# Shaping a nanobody against a LAGLIDADG domain protein

The target was a protein annotated as containing a homing endonuclease LAGLIDADG domain. Its site spanned strands, helices and loops, mixing aromatic and aliphatic side chains with charged ones.

Target sequence: MEKWKGVIISESLKEPSIINKFHVYKVKVSKNEHDIDKYGNKGRWHLYWVYATKKQIEDLKRCIKQKWYVHFWQKNKIIAVFYGKSFEFLTDKKQTWKSVLKYGISIGIKEEQLDFPIE

Starting nanobody (VHH): EVQLVESGGGVVQPGGSLRLSCAASGFSIKGLILYWYRQAAGIERELIASINKYGYTTYVDSVKGRFTISRDNSENTMYLQMNSLRAEDTGLYYCAAKKRETGYVVSDGYWGQGTLVTVSS

A model of the two together, with the target as the first chain:
């Protein structure tokens, strides 16, 4: 069964224990001295790289905190998940990014953060 | 030795152009997000442009349409083409190269020491 890969920051979730329902294949803790959240608070983020089904990705719309996003990828496709909304676009077709960039900026996410790195 | 080195700064009249270069040594810029910052006297360093590993760019409004960031992975170098320069563009320009893990986490980064751009009549 072909699955999506993604990266989830546990701090972006209302209930981080939801990560237990995903197949986690990589974990990283961010460096404390260099990570400042969107409110200016220093801290460390806990990053989980996961395999996910498309249903699991869509279910995250209800689980993610307001003004956060997480993203998933499959080949050249990306799904970005926000609270209550998701966008599917292509890494190699800049025009397909227009809606997700506009939306992310409209809710206060800085444009440089709307980068959606893949593996 | 690992470093980023900026060049191309100088004195230019309003309306003029400059092309800044930032050459990396000791590491590859391939796969990294590349940035230009500027710092005017008495002001915090400001991100002005970025280009990700796919070539997609971002700009702050004050430079949009006038500045163009680009990268040449084969030359291990990034550039900032600055056109229609204004007095308020005067400042120290820094390049940076960083790995972005997510939209909220940027891993290790490299910084240049800066190149001065002065826009005056």
């Amino acid at each position: 069964m072909e699955k999506w890969k993604g990266v989830i920051i546990s701090e972006s979730l209302k209930e981080p224990s939801i990560i237990n329902k995903f197949h986690v294949y990589k974990v990283k803790v961010s460096k404390n001295e260099h990570d400042i959240d969107k409110y200016g608070n220093k801290g460390r983020w806990h990053l989980y790289w996961v395999y996910a089904t498309k249903k699991q990705i869509e279910d995250l719309k209800r689980c993610i905190k307001q003004k956060w996003y997480v993203h998933f990828w499959q080949k050249n496709k990306i799904i970005a998940v926000f609270y209550g909304k998701s966008f599917e676009f292509l890494t190699d077709k800049k025009q397909t990014w227009k809606s997700v960039l506009k939306y992310g900026i409209s809710i206060g996410i800085k444009e440089e953060q709307l980068d959606f790195p893949i593996e | 030795e690992v470093q980023l080195v900026e060049s191309g700064g100088g004195v230019v009249q309003p309306g003029g152009s400059l092309r800044l270069s930032c050459a990396a040594s000791g590491f590859s810029i391939k796969g990294l997000i590349l940035y230009w910052y500027r710092q005017a006297a008495g002001i915090e360093r400001e991100l002005i442009a970025s280009i990700n590993k796919y070539g997609y760019t971002t700009y702050v409004d004050s430079v949009k349409g006038r500045f163009t960031i680009s990268r040449d992975n084969s030359e291990n170098t990034m550039y900032l083409q600055m056109n229609s320069l204004r007095a308020e563009d005067t400042g120290l320009y820094y390049c940076a190269a960083k790995k972005r893990e997510t939209g909220y986490v940027v891993s290790d980064g490299y910084w240049g020491q800066g190149t001065l751009v002065t826009v005056s009549s």

All structures and binding outcomes here were computed, not measured. Each trial made one or two swaps in the incumbent, the best design up to that point. Residues are numbered sequentially along each chain, not by an antibody scheme, and CDR1, CDR2 and CDR3 are the nanobody's variable loops.

## The CDR1 and CDR2 side of the interface

Trial 1 swapped Y to I at position 56 in CDR2, and predicted affinity stayed about level. The starting design had no dependable modelled pose, so there were no tyrosine contacts to compare. Isoleucine lay against the target's E111, but the start remained the incumbent.

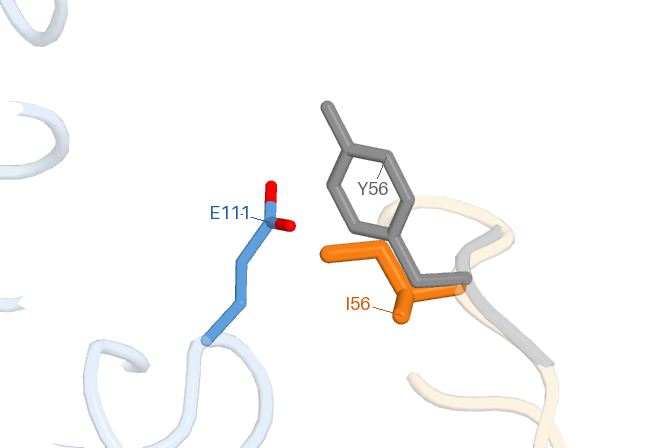
Y to I at position 56 beside target E111, with the old binder laid onto the new pose, the old side chain gray, the new one orange and the target residue blue. Throughout, dashed lines are the polar contacts of just the one model drawn; only those that persist from model to model count as bonds in the text.

Trial 2 changed I to S at position 33 in CDR1 and ranked far better. The nanobody now had a defined pose, although serine only grazed the target's D115. So faint a contact hardly explained the gain. Possibly the branched, greasy isoleucine had been a poor neighbour for that charged patch. The S33 design became the incumbent.

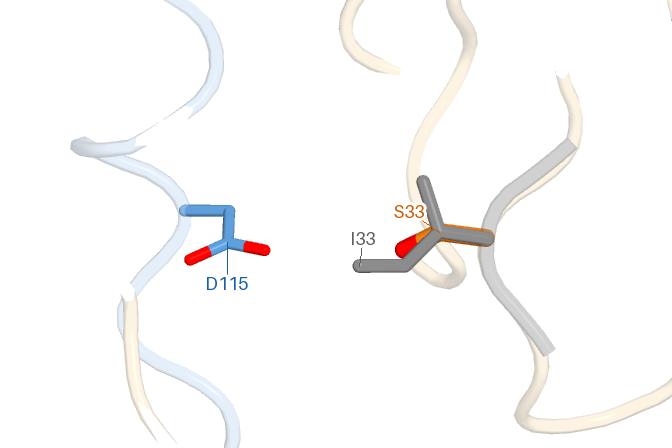
I to S at position 33, with target D115.

In trial 3, S to R at position 33 left the ranking essentially unchanged. Where serine had scarcely reached the target, arginine leaned on its E112 and formed a salt bridge with its D115. The binder's N52 also gained a hydrogen bond to D115. A long side chain evidently fitted, but the cost of immobilising it may have offset the new contacts. Serine stayed.

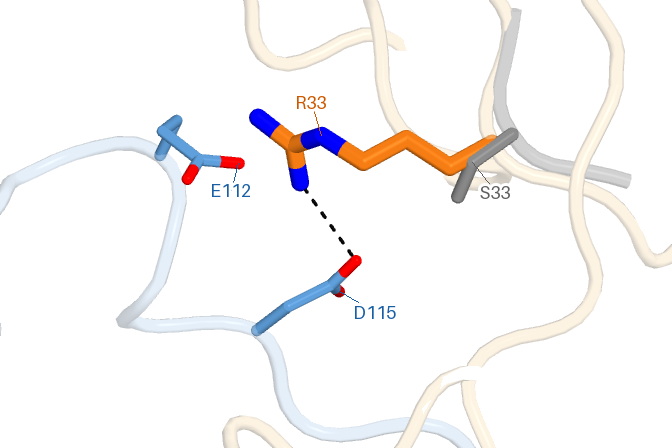
S to R at position 33, with target E112 and D115.

Trial 4, Y to F at position 56, made little difference to predicted affinity. In the incumbent, tyrosine rested on the target's K94 and W97 and hydrogen-bonded to W97 and the K94 backbone. Phenylalanine, lacking the hydroxyl, kept only the packing, while the binder's D108 gained a salt bridge to target K31. The ring seemed to matter more than its hydroxyl. The incumbent held.

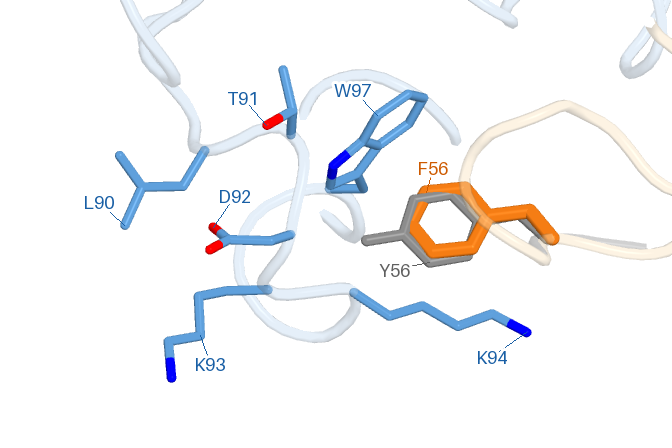
Y to F at position 56, with target residues including T91, K94 and W97.

Swapping S to N at position 33 in trial 5 was predicted to diminish binding. Asparagine turned serine's glancing contact with target D115 into a hydrogen bond. Elsewhere, the binder's T102 met target L47, but its Y104 lost packing against target Q113. The local bond may have come at the price of a less favourable seating of CDR3, and S33 was kept.

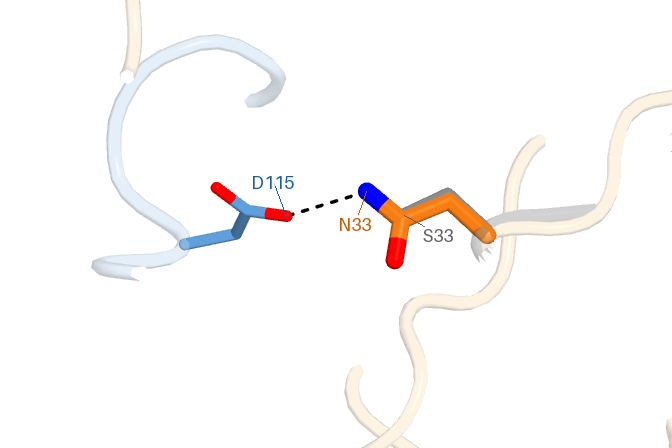
S to N at position 33, with target D115.

## CDR3 and CDR2 across the target's strands and loops

Trial 6 combined N to F at position 52 in CDR2 with T to W at position 102 in CDR3, and predicted affinity decreased sharply. N52 had brushed the target's W97 and D115, and T102 had sat against its strand residue V7. The variant had no reliable pose and was dropped. Crowding by the large rings was a plausible cause, though neither swap could be singled out.

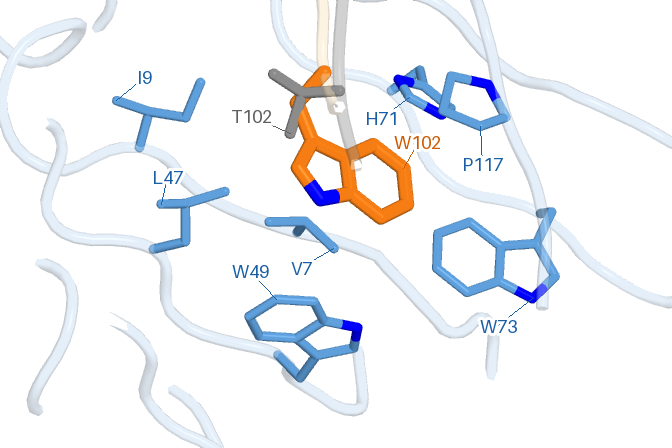
T to W at position 102, with target residues including V7, I9, W49 and H71.

Trial 7 made two CDR3 swaps, R to N at position 100 and V to M at position 105, and ranked worse. Arginine had formed a salt bridge with target D115 and a hydrogen bond to the backbone of target E112. Neutral asparagine lost both, though it still touched D115 and hydrogen-bonded to it. Methionine kept valine's contacts with target S30 and L47 but traded W45 for K28. The binder's Y104 gained a backbone hydrogen bond to target W45 and lost its packing on Q113. The missing charge pair was one possible reason for the decline.

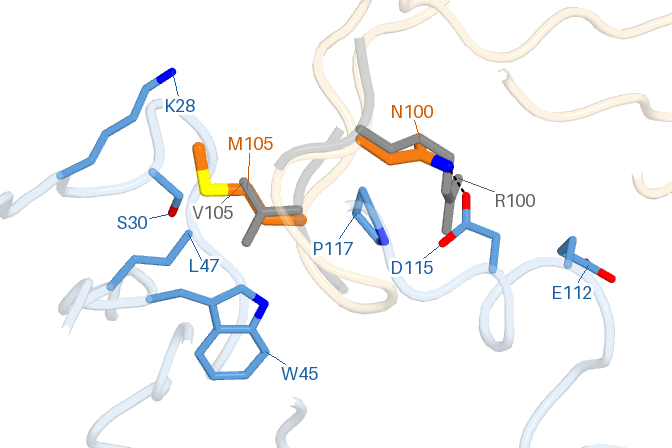
V to M at position 105 and R to N at position 100, with target residues including K28, W45, L47 and D115.

Predicted affinity decreased in trial 8, which paired T to E at position 57 in CDR2 with V to E at position 105. Threonine had only skimmed target E111, and its replacement found no lasting contact. Glutamate at 105 still met target S30 and L47 and hydrogen-bonded to the K31 backbone, but let go of W45. A charge may have suited that partly hydrophobic surface poorly, or the extra acid near E111 may have hurt. Neither swap was kept.

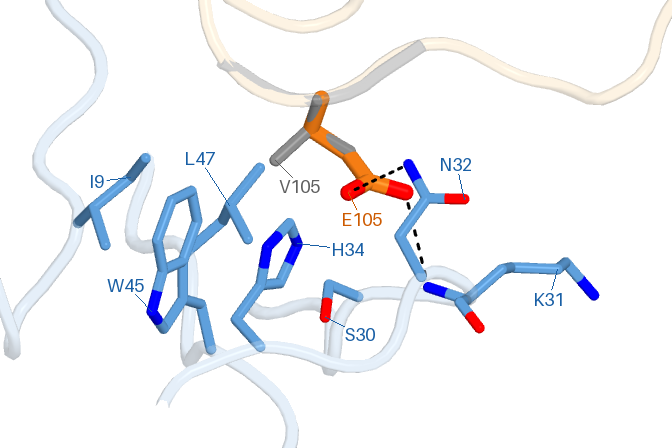
V to E at position 105, with target residues including S30, K31, W45 and L47.

Trial 9 swapped N to M at position 52 and G to N at position 103 in CDR3, and the pair ranked far worse. No trustworthy pose emerged. Glycine had lain just within reach of the target's Y69, Q113, D115 and P117, perhaps leaving no room for a side chain. However, this trial and trial 6 both put a larger hydrophobic residue at 52, so that position was equally suspect.

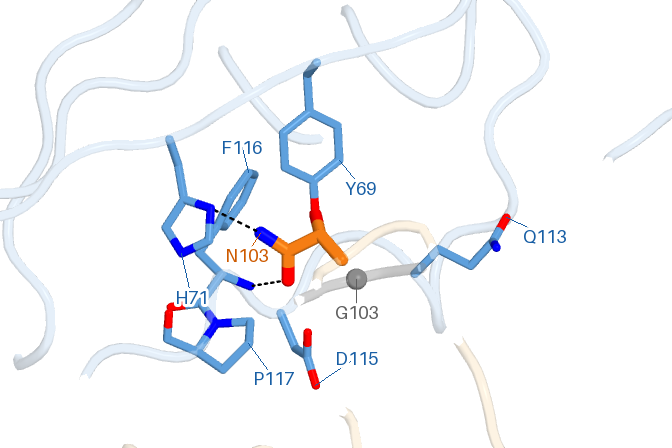
G to N at position 103, with target residues including Y69, Q113, D115 and P117.

In trial 10, R to T at position 100 and Y to V at position 104 were predicted to diminish binding greatly. The CDR3 tyrosine had nestled among the target's I9, W45, W68, Y69 and Q113, hydrogen-bonding to the Y69 backbone. The variant could not be placed with confidence. Valine was probably too small for that aromatic cluster, and threonine had no charge to offer target D115, but their separate costs were unknown.

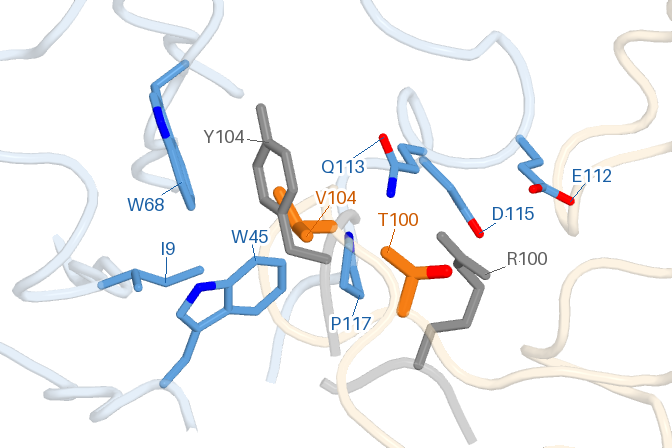
Y to V at position 104 and R to T at position 100, with target residues including W45, W68, Q113 and D115.

Trial 11 brought Y to W at position 56 together with E to L at position 101 in CDR3, and ranked on a par with the incumbent. Tryptophan gave up tyrosine's hydrogen bonds and its contact with target K94, lying against the target's W97, L101 and E111. The new leucine replaced a salt bridge to target K28 with packing on target K28 and L47. The binder's Y54 shifted from target T91 to K94 and lost its bond to the I118 backbone, and binder T58 left target E111. Gains and losses may have cancelled, and the incumbent stood.

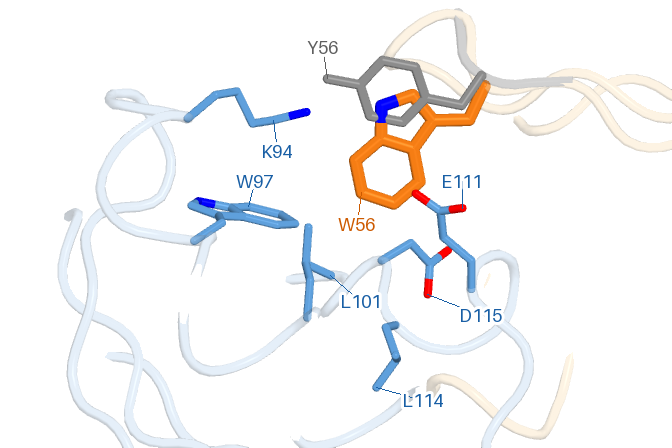
Y to W at position 56, with the old binder laid onto the new pose and target residues including K94, W97, L101 and E111.

Trial 12, T to S at position 102, ranked worse. Serine still touched target V7 and added a hydrogen bond to its backbone. Over in CDR2, however, the binder's K53 lost its bond to the backbone of target I118, and Y54 came off target T91. Threonine's extra methyl group may have helped seat the nanobody against the strands, and T102 stayed.

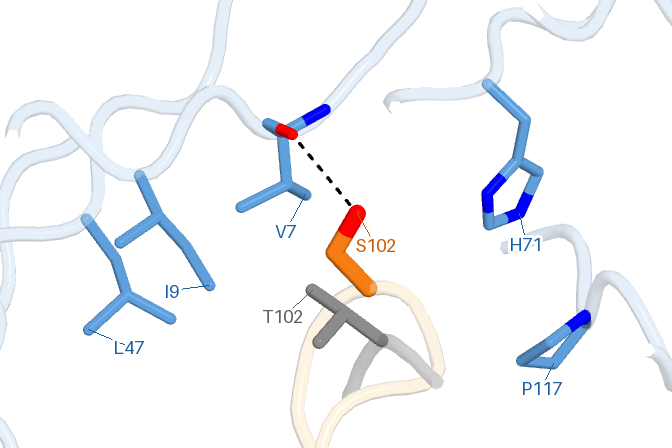
T to S at position 102, with target V7, I9, L47, H71 and P117.

Trial 13 swapped K to Q at position 53 in CDR2 and R to K at position 100, and predicted affinity increased. Glutamine preserved the hydrogen bond to the backbone of target I118. Lysine kept arginine's salt bridge to target D115 and its bond to the E112 backbone, and also lay against P117. The binder's Y54 gained packing on target F116, as did its E101 on target L47. Together the swaps seemed to allow a closer fit with the polar contacts intact, and both were carried forward.

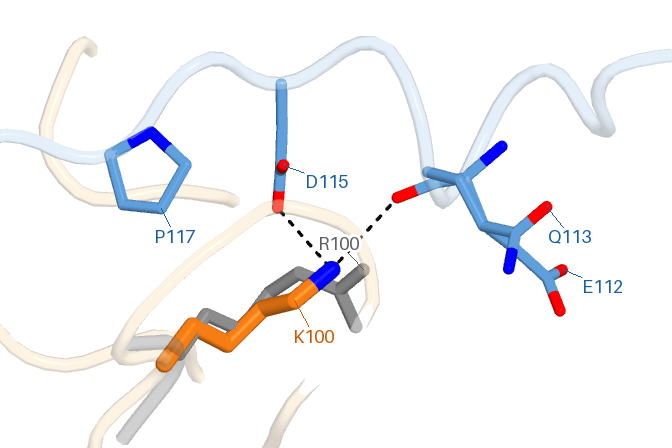
R to K at position 100, with target E112, Q113, D115 and P117.

## The flanks of the interface

In trial 14, T to A at position 57 had no clear effect on predicted affinity. Neither side chain made a persistent contact with the target, which was consistent with a position that contributed little. The incumbent kept its threonine.

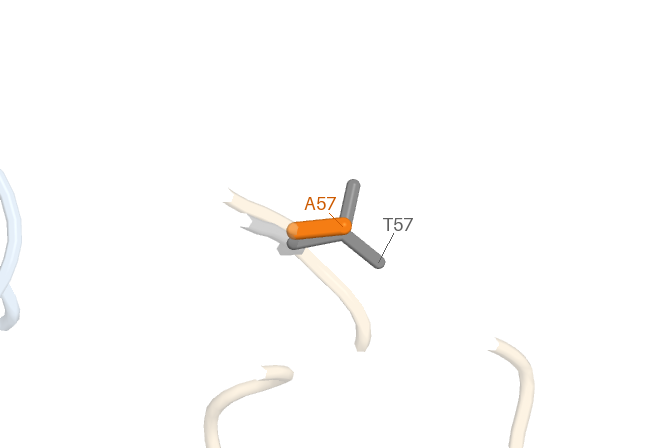
T to A at position 57, with no target residue near enough to draw.

Trial 15 paired Y to V at position 56 with E to K at position 101 and ranked far worse. Tyrosine had covered target K94 and W97 and bonded to the backbones of T91 and K94. Glutamate had formed a salt bridge with target K28 while touching target L47 and W49. The variant had no convincing pose. Losing the ring, placing a positive charge near K28, or both could have been responsible.

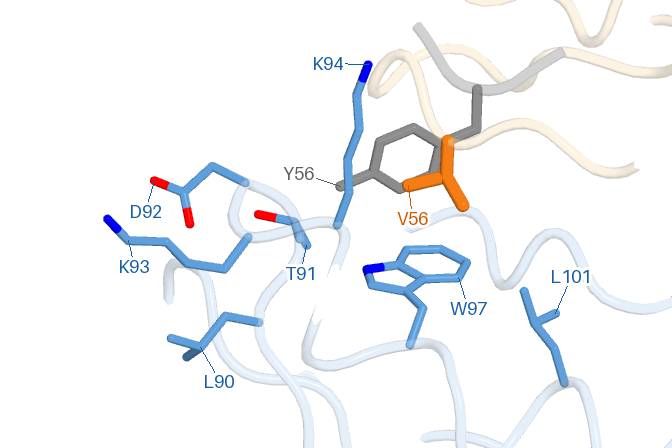
Y to V at position 56, with target residues including T91, K94 and W97.

Together, V to Y at position 105 and G to E at position 109, both in CDR3, were predicted to boost binding in trial 16. In the incumbent, valine had touched target W45 and L47. Tyrosine kept those, reached S30 and H34, and hydrogen-bonded to the K31 backbone. Position 109 had no stable target contact before or after. The binder's framework L47 met target E112, while its K100 lost the bond to that residue's backbone and its E101 parted from target K28 and L47. The ring's wider coverage was the likelier explanation, though it was not tested alone. Both swaps entered the incumbent.

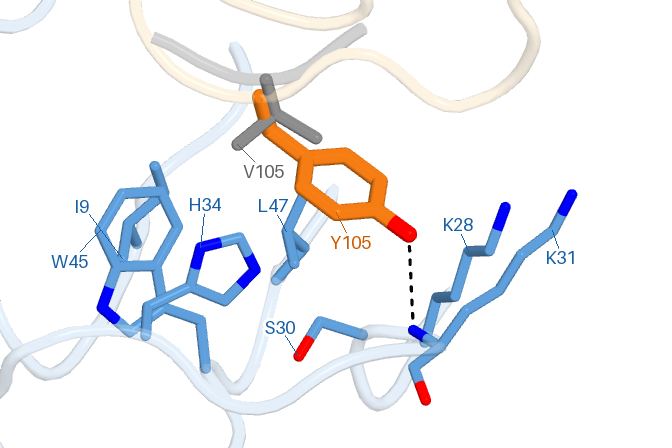
V to Y at position 105, with target residues including S30, K31, H34, W45 and L47.

With Y to V at position 35 in CDR1, trial 17 saw predicted affinity decrease. Tyrosine had made only light contact with target D115, and valine made none that lasted. The binder's Q53 gained packing on target P117 and its K100 regained the bond to the E112 backbone, but binder L47 left target E112, and binder K99 drew close to the like-charged target K28. The tyrosine may have acted indirectly by supporting the neighbouring loops, and it was retained.

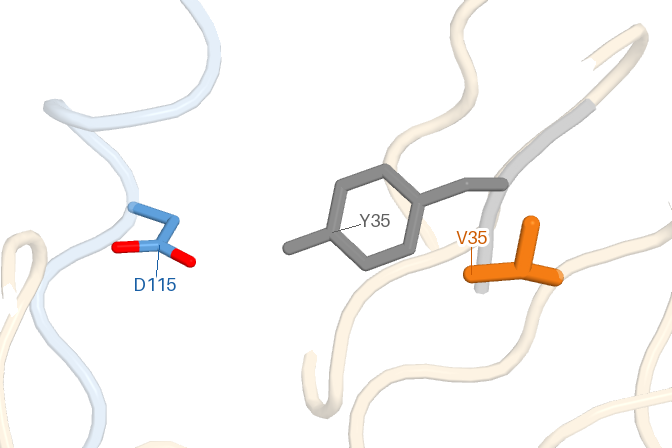
Y to V at position 35, with target D115.

## The interface as a whole

The best design was the one from trial 16, which ranked far better than the start and had a confidently predicted interface. It carried I to S at position 33, K to Q at 53, R to K at 100, V to Y at 105 and G to E at 109.

Final nanobody: EVQLVESGGGVVQPGGSLRLSCAASGFSIKGLSLYWYRQAAGIERELIASINQYGYTTYVDSVKGRFTISRDNSENTMYLQMNSLRAEDTGLYYCAAKKKETGYYVSDEYWGQGTLVTVSS

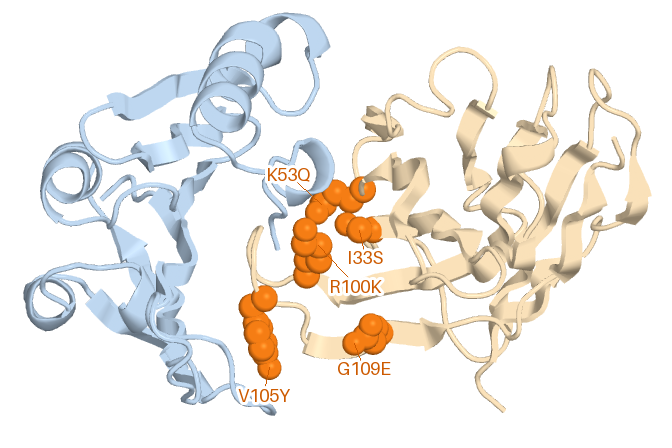
The final complex, with the target pale blue, the binder pale orange and the side chains that differ from the start as orange spheres.

The predictions favored aromatic contacts around a charge pair. In CDR3, that meant a positive residue at 100 facing target D115, tyrosine at 104 among target W45, W68 and Y69, and tyrosine at 105 across target S30, H34, W45 and L47. Between them, threonine at 102 rested on target V7 and I9, and glycine at 103 bonded through its backbone to target Q113. In CDR2, they favored a hydrogen-bonding residue at 53 for the target's I118 backbone and an aromatic ring at 56 against its W97, with the binder's unvaried Y54 and T58 extending the contact.

The predictions disfavored isoleucine or asparagine at 33, where serine and arginine ranked alike, as well as valine at 35 and serine at 102. On the weaker evidence of paired swaps, they also argued against larger hydrophobic residues at 52, added bulk at 102 or 103, a neutral residue at 100, a positive one at 101, methionine or glutamate at 105, and removing the ring at 56 or 104.